# A nanobody interface with an Acinetobacter protein E-like domain

The target was an Acinetobacter protein containing a surface-adhesin protein E-like domain, and the sequence studied may represent only that domain. The site was a face of β-strands with its adjoining loops, and the binder was a 121-residue nanobody.

Target sequence: MSRVFLALILCSVCSVQASEWEYLGETNEFKYELDKQAIRKVATGYSTVGNNVTQFWVKKVVINDLSKDGLGIGDHTKTLLHINCNADLLGFKTEIKYKGTRVIDSYTAPYVKMEPIVPDTIGSSLAKVICN

Starting nanobody: QVQLQESGGGLVQPGGSLRLSCAASGRTSGILAMSWFRQAPGKEREFVAVAQVIRGRTFYADSVQGRFTVSRDDAKNTVYLQMNSLKPEDTAVYYCAIDLEDDDSYEFEYWGQGTQVTVSS

Predicted structure:
Amino acid sequence: MSRVFLALILCSVCSVQASEWEYLGETNEFKYELDKQAIRKVATGYSTVGNNVTQFWVKKVVINDLSKDGLGIGDHTKTLLHINCNADLLGFKTEIKYKGTRVIDSYTAPYVKMEPIVPDTIGSSLAKVICN
Amino acid sequence: QVQLQESGGGLVQPGGSLRLSCAASGRTSGILAMSWFRQAPGKEREFVAVAQVIRGRTFYADSVQGRFTVSRDDAKNTVYLQMNSLKPEDTAVYYCAIDLEDDDSYEFEYWGQGTQVTVSS
Repeated sequence: MSRVFLALILCSVCSVQASEWEYLGETNEFKYELDKQAIRKVATGYSTVGNNVTQFWVKKVVINDLSKDGLGIGDHTKTLLHINCNADLLGFKTEIKYKGTRVIDSYTAPYVKMEPIVPDTIGSSLAKVICN
Repeated sequence: QVQLQESGGGLVQPGGSLRLSCAASGRTSGILAMSWFRQAPGKEREFVAVAQVIRGRTFYADSVQGRFTVSRDDAKNTVYLQMNSLKPEDTAVYYCAIDLEDDDSYEFEYWGQGTQVTVSS
């Protein structure tokens, strides 16, 4: 009687990534993703609407090369946003542009201007996911 | 994991100058911006200046435009604030902040402990 032995070669465990991007939606040009593990309450140094807002990251991936800013298919931006769920306000803090994994530009706003969330926009879709 | 240390604060007469420094140490890979904020007693913290790393752009609060200059030394991971033509209303604790892009942490913005600047005749 011969027995078949399956030898499993296990690789060493790799470091677990902290960020996980979930599909949010898309347009003809872009795919939008949300990092739900990076959603957190923050105290802002320069926001005047409430003591705390919710901070989160949105990734925008180019899926059709209609961009004129030097980004092509597979390139992306990450945008850091603040939301006040009680007041229905959304603000922009930081944008980071990537070619592949390389940062090619970044901008941090001098202050986060909180504005009303516009219906039927990505902002209103984000509010539905983040502001239970 | 990342530490910020401000220095260079002190007492100065109106019209005088000070130079603040903030050194970043520890895990400093991925710094995207280095900023200065200030907080006077009984007031909210307010923006002063920012140095963006990638394209070297700088921005200033209107109240300090033309008097303050932000600059960086990339080799030392250090940001500076040159403060000229100081006024009593510039009296505050000055804080350094950095924006750090790091997938190992959910924190993006890191703050120093602050340095006191007092402008008094």

All structures and binding outcomes described here were computed, and none was measured. Residues are numbered sequentially along each chain, without an antibody numbering scheme. Each variant was made from the running best, initially the starting nanobody, and its changes were carried forward only where stated.

## CDR3 and CDR1 on the strand face

The first variant combined D102E, F108Y and E109A in CDR3. Binder D102 had no steady partner, F108 lay against target W57, L80 and T94, and E109 formed a salt bridge with target K93. When these changes were introduced, the predicted complex was far weaker. The binder could not be placed reliably, leaving the responsible change unidentified.

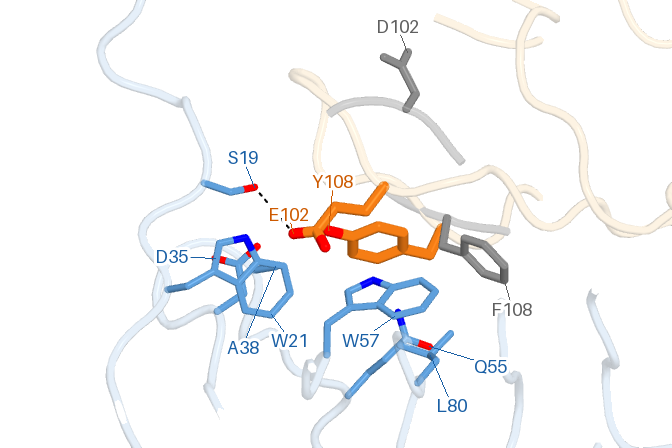
Binder F108Y and D102E near target W21, W57 and L80, with old side chains gray, new ones orange and target residues blue. The close-ups each come from a single predicted structure, whose polar contacts are dashed; the text follows the consensus of the predictions, so the two can differ.

F108Y was then made alone, adding a hydroxyl to the ring that met target W57, L80 and T94. This variant's modelled binding underperformed the running best. Tyrosine kept the same partners, so its polar hydroxyl may have suited this largely apolar patch poorly. The larger loss in the preceding variant suggested that D102E or E109A had also contributed.

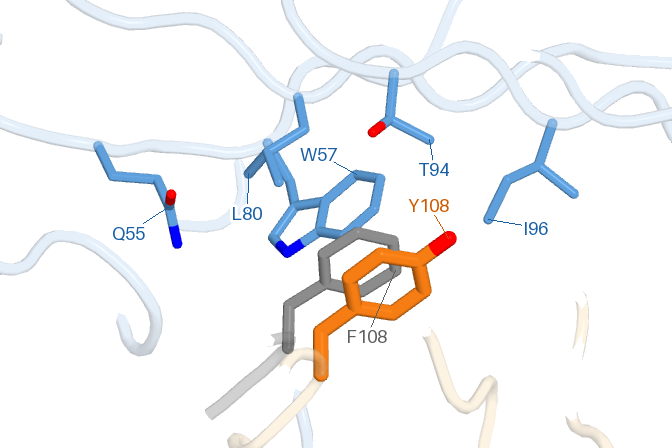
Binder F108Y beside target W57, L80 and T94.

L32F and R55G altered a CDR1 leucine touching target I96 and S106 and a CDR2 arginine salt-bridged to target D105. The pair rendered the binder far less potent in predicted binding. No dependable arrangement emerged; added bulk and the loss of a charge pair were both plausible causes.

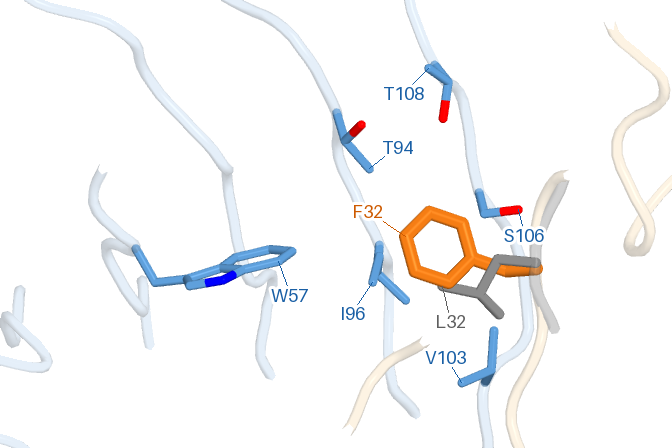
Binder L32F near target I96, V103 and S106.

The next variant joined L32F, R55G and F108Y, at positions contacting target I96 and S106, D105, and the W57 patch, respectively. With these changes made, the running best was computed to be much the better binder. The variant's geometry was uncertain, as it had been without the tyrosine.

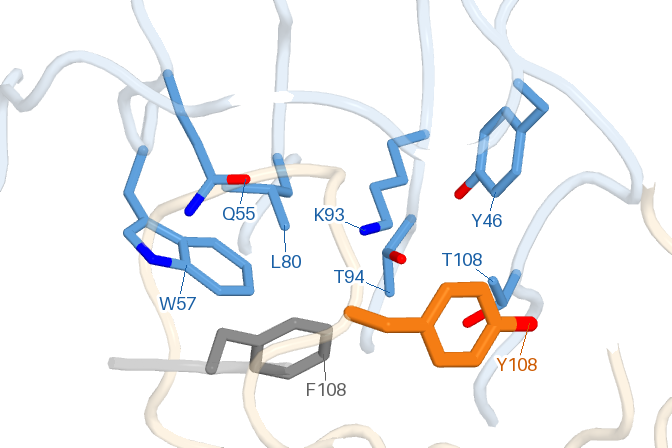
Binder F108Y, laid onto the earlier design's pose, near target W57, L80 and T94.

## Polar contacts of CDR2 and CDR3

D99Q replaced a CDR3 aspartate that hydrogen-bonded to target T108. The variant was expected to show far weaker binding than the running best. It had no well-defined placement, perhaps because the longer, neutral glutamine could not reproduce the interactions of a short carboxylate.

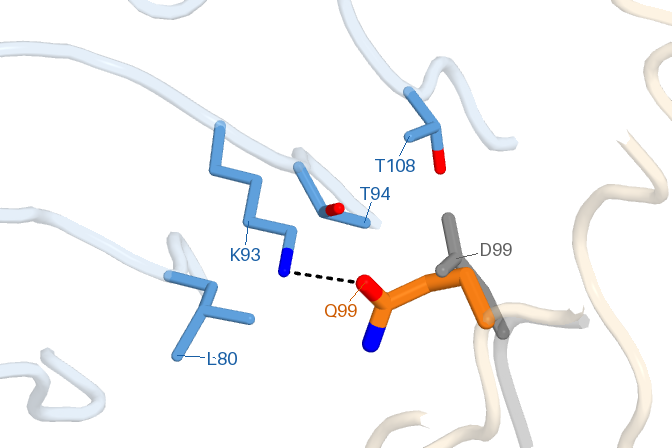
Binder D99Q near target K93, T94 and T108.

R57H was paired with E101W. Binder R57 had bonded to target D105 and the S106 backbone, while E101 engaged target K78 and Y98. So changed, the nanobody was predicted to bind far less strongly. New contacts could not be assigned, although each change removed a salt-bridging group and introduced a ring that might have fitted poorly.

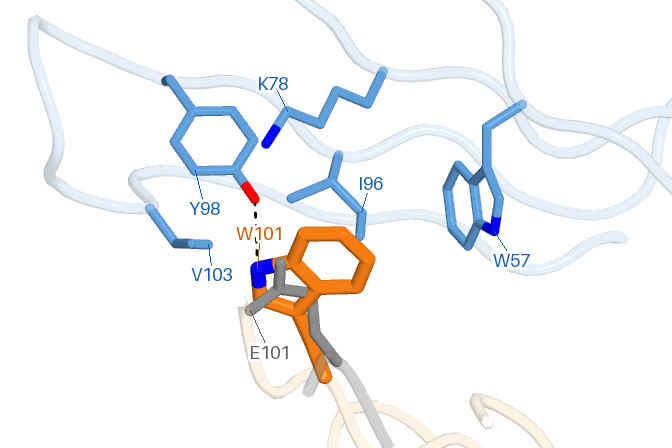
Binder E101W near target K78, I96 and Y98.

## Loop contacts across the site

L32Y, Y106L and E107D came together. Binder L32 touched target I96 and S106; Y106 met target A18, Q37, A38 and R40; and E107 paired with that same R40. With the changes introduced, the modelled complex was much weaker. Its structure was too uncertain to distinguish crowding in CDR1 from reduced reach in CDR3.

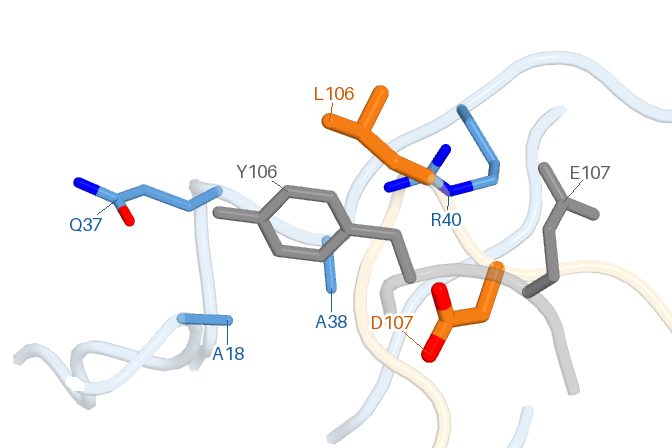
Binder Y106L and E107D, laid onto the earlier design's pose, near target Q37, A38 and R40.

L32Y was also combined with I54V and Y106I, affecting the same leucine and tyrosine contacts and a CDR2 isoleucine resting on target V103 and D105. The variant's computed binding fell far below that of the running best. No reliable pose was found, and the recurring aromatic ring at binder position 32 was one possible cause.

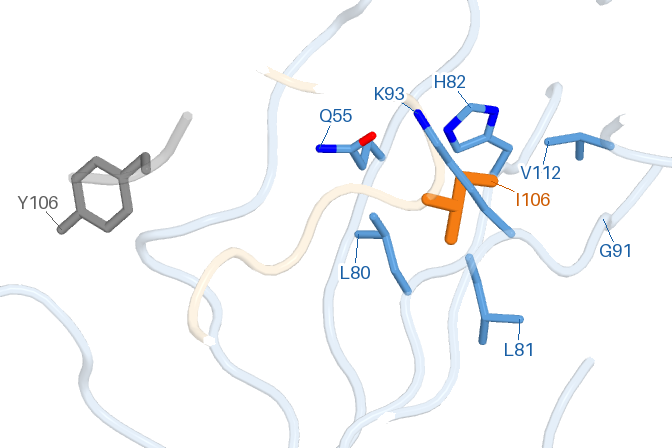
Binder Y106I, laid onto the earlier design's pose, near target Q55, L80 and H82.

L32F alone enlarged the side chain beside target I96 and S106. It rendered the binder far less potent in the prediction. The complex was poorly defined, as with every aromatic replacement here, suggesting limited room in the starting pose. This change could by itself have accounted for the losses in both earlier variants containing it.

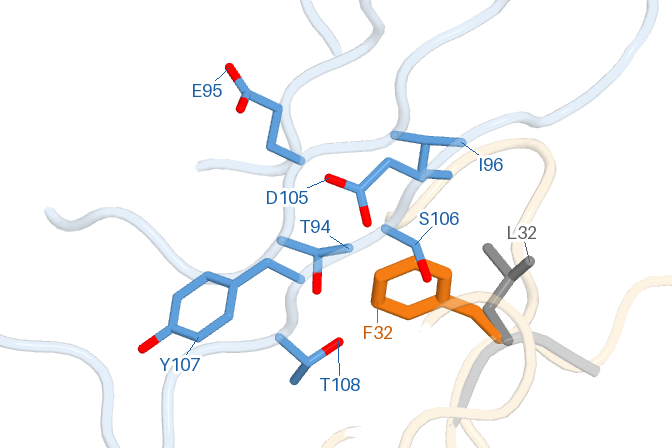
Binder L32F, laid onto the earlier design's pose, near target I96, S106 and T108.

Another variant carried I54T, D104A and F108L. Binder I54 contacted target V103 and D105, D104 grazed target A18, and F108 covered the target's W57 patch. Once these changes were made, the running best was predicted to be the better binder by far. The variant lacked a credible placement, possibly because two apolar contacts had been reduced together.

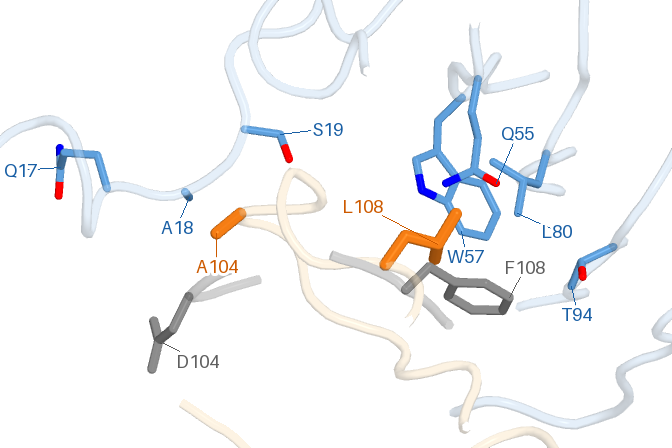
Binder F108L and D104A near target A18, W57 and L80.

I54V, R55M and D103N altered the CDR2 pair at target V103 and D105, along with an aspartate that only brushed target K78. This variant was expected to bind much more weakly than the running best. Its contacts were unresolved. Methionine could offer target D105 neither a charge nor a hydrogen-bond donor, but its effect was not isolated.

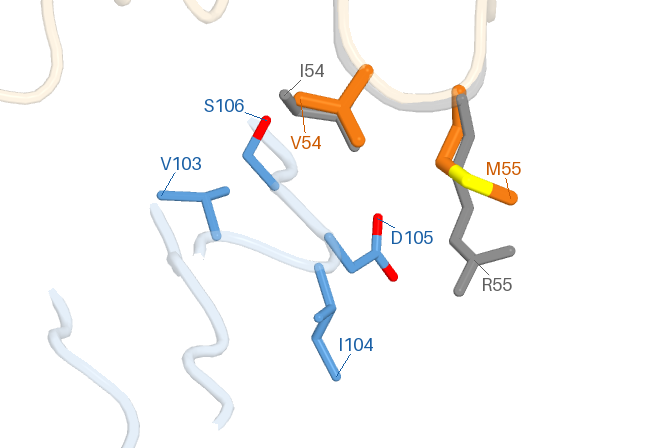
Binder I54V and R55M beside target V103, I104 and D105.

D99P, E101M and E109Y replaced CDR3 carboxylates directed at target T108, at K78 and Y98, and at K93, respectively. Thus altered, the nanobody was computed to bind far less strongly. No trustworthy complex resulted; lost charge pairing and the backbone restriction of proline may both have mattered.

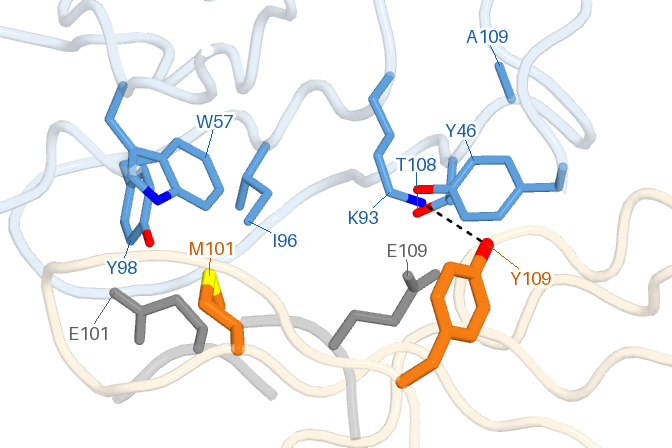
Binder E101M and E109Y near target Y46, K93 and Y98.

## The margins of the strand face

Y106N removed the binder ring lying along target Q37, A38 and R40, whose residue also bonded to the target's A18 backbone. When it was introduced, the predicted complex was about as tight as before, and the change was not retained. Asparagine hydrogen-bonded to the backbone of target Q17 and Q37, perhaps compensating for the lost packing.

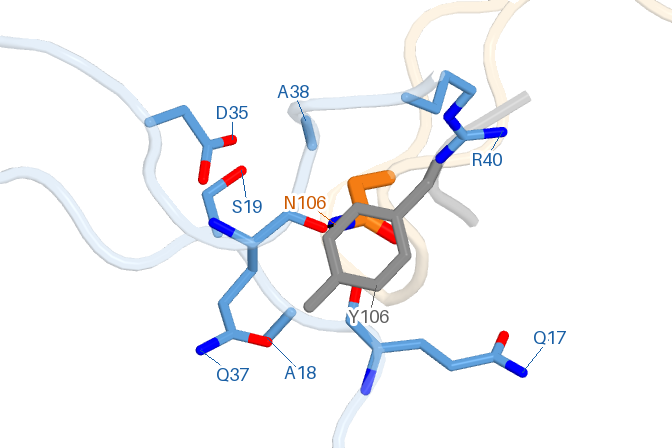
Binder Y106N near target Q17, Q37 and R40.

F59I changed a CDR2 phenylalanine that rested against target Y107. The variant's modelled binding outperformed the running best, which it replaced. Isoleucine touched both Y107 and P110 of the target, while binder F47 gained contact with target Y111 and binder L32 made a backbone hydrogen bond to target S106. The smaller, branched side chain probably let the surfaces settle closer.

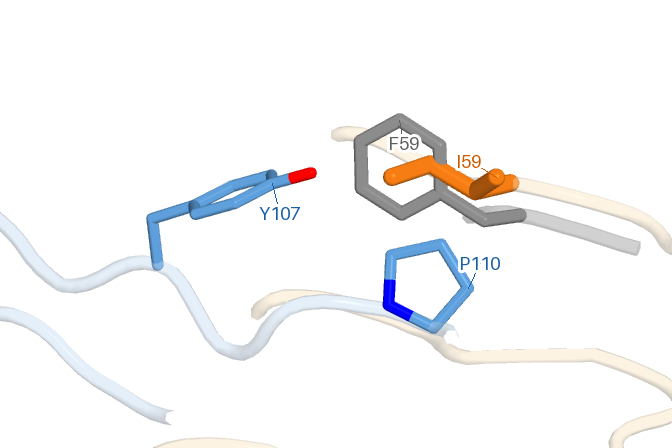
Binder F59I beside target Y107 and P110.

On this background, D99L, Y106K and E107R were combined. Binder D99 bonded to target T108, Y106 lay against target Q17, Q37, A38 and R40, and E107 paired with target R40. The changes rendered predicted binding far less potent. The pose was indeterminate, though positive charges near target R40 and the loss of the binder's aspartate were both plausible liabilities.

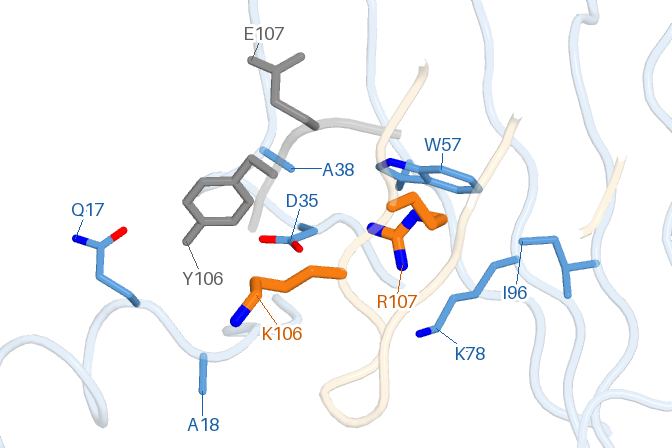
Binder Y106K and E107R, laid onto the earlier design's pose, near target D35, A38 and W57.

## CDR2 and CDR3 along the strands

R55N and E101L replaced the arginine paired with target D105 and the glutamate bonded to target Y98. With both in place, the running best was outperformed in the prediction, and the pair was carried forward. Asparagine hydrogen-bonded to target D105, and leucine met target I96. Target K93 gained a salt bridge from binder D99 and contacts from F108 and E109, whereas binder R57 lost its bonds to target D105 and S106, and L32 its backbone bond. Apolar packing and the new charge pair may have outweighed these losses, but neither change could be credited alone.

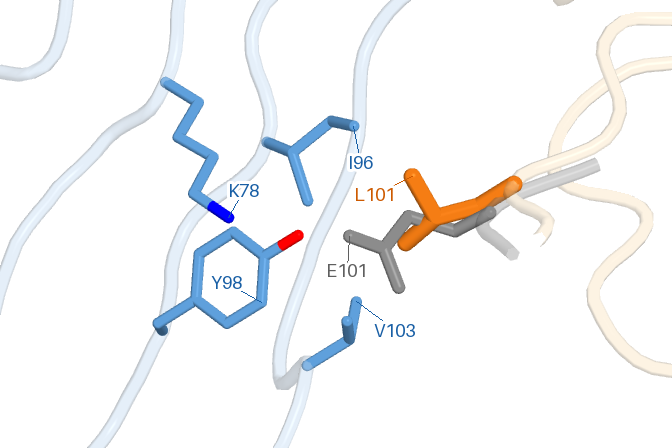
Binder E101L near target K78, I96 and Y98.

I59V, Y106N and F108M followed. Binder I59 touched target Y107 and P110, Y106 met target Q37 and A38, and F108 contacted target W57, L80, K93 and T94. The variant was expected to show far weaker binding than the running best. In a shifted pose, valine scarcely reached target P110, asparagine bonded to target R40, and methionine found no steady partner. Binder D99 also left target T108. New contacts with target S106 and W57 apparently did not compensate.

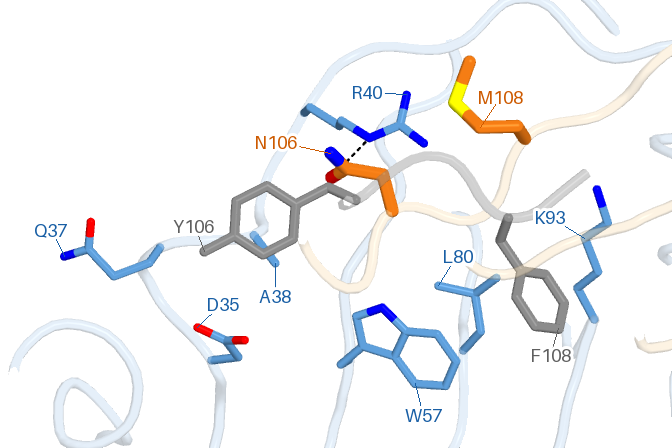
Binder Y106N and F108M near target R40, W57 and L80.

A97M, E107Q and F108T changed an alanine without steady contacts, the glutamate paired with target R40, and the phenylalanine on the target's W57 patch. So changed, the nanobody was predicted to bind more strongly and became the running best. The pose shifted, bringing binder M97, F37 and V50 against target P110, while L32 left target I96 and S106. Binder T108 had no steady partner, but Q107 touched target L80, hydrogen-bonded to T94 and bonded through its backbone to Q55. These contacts may jointly have made the phenylalanine dispensable.

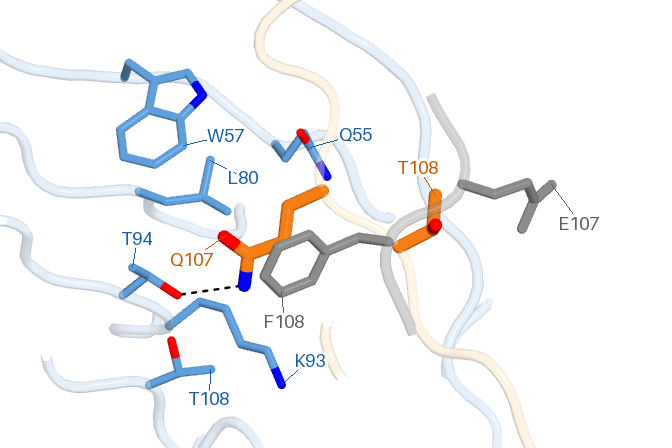
Binder E107Q and F108T near target Q55, L80 and T94, with the old binder laid onto the new pose.

## The interface as a whole

The best design overall carried R55N, F59I, A97M, E101L, E107Q and F108T. Its interface was modelled with confidence, and its predicted binding was far better than that of the starting nanobody.

Final sequence: QVQLQESGGGLVQPGGSLRLSCAASGRTSGILAMSWFRQAPGKEREFVAVAQVINGRTIYADSVQGRFTVSRDDAKNTVYLQMNSLKPEDTAVYYCMIDLLDDDSYQTEYWGQGTQVTVSS

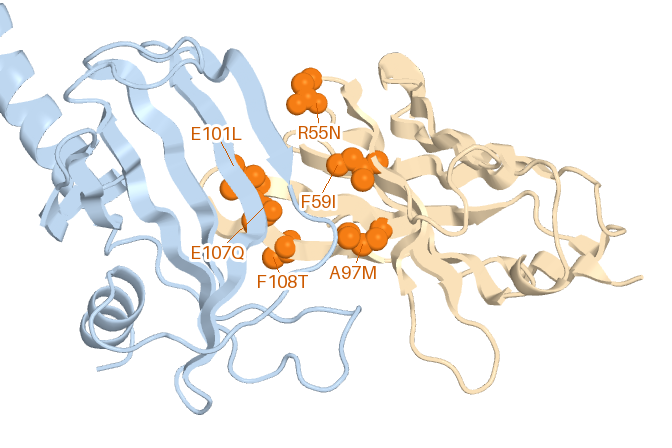
The final complex, with the target pale blue, the binder pale orange and side chains differing from the start as orange spheres.

The predictions favored an apolar cradle for target Y107, P110 and Y111, formed by binder F37, F47, V50, I59 and M97; only I59 was shown to help as a single change. Along the strands, they favored binder I54 against target V103, a hydrogen-bond donor at binder position 55 facing target D105, and a short acid at position 99 near target K93 and T108. Elsewhere in CDR3, the preferred design set apolar L101 against target W57, neutral polar Q107 beside target L80 and T94, and acidic E109 against target K93.

In the earlier poses, the predictions disfavored aromatic residues at binder position 32 and tyrosine at 108, and every variant replacing D99 fared much worse. Binder position 106 tolerated asparagine in the starting design. Removal of F108 was favored only alongside other changes, in a pose where neighboring residues took over its patch of the target.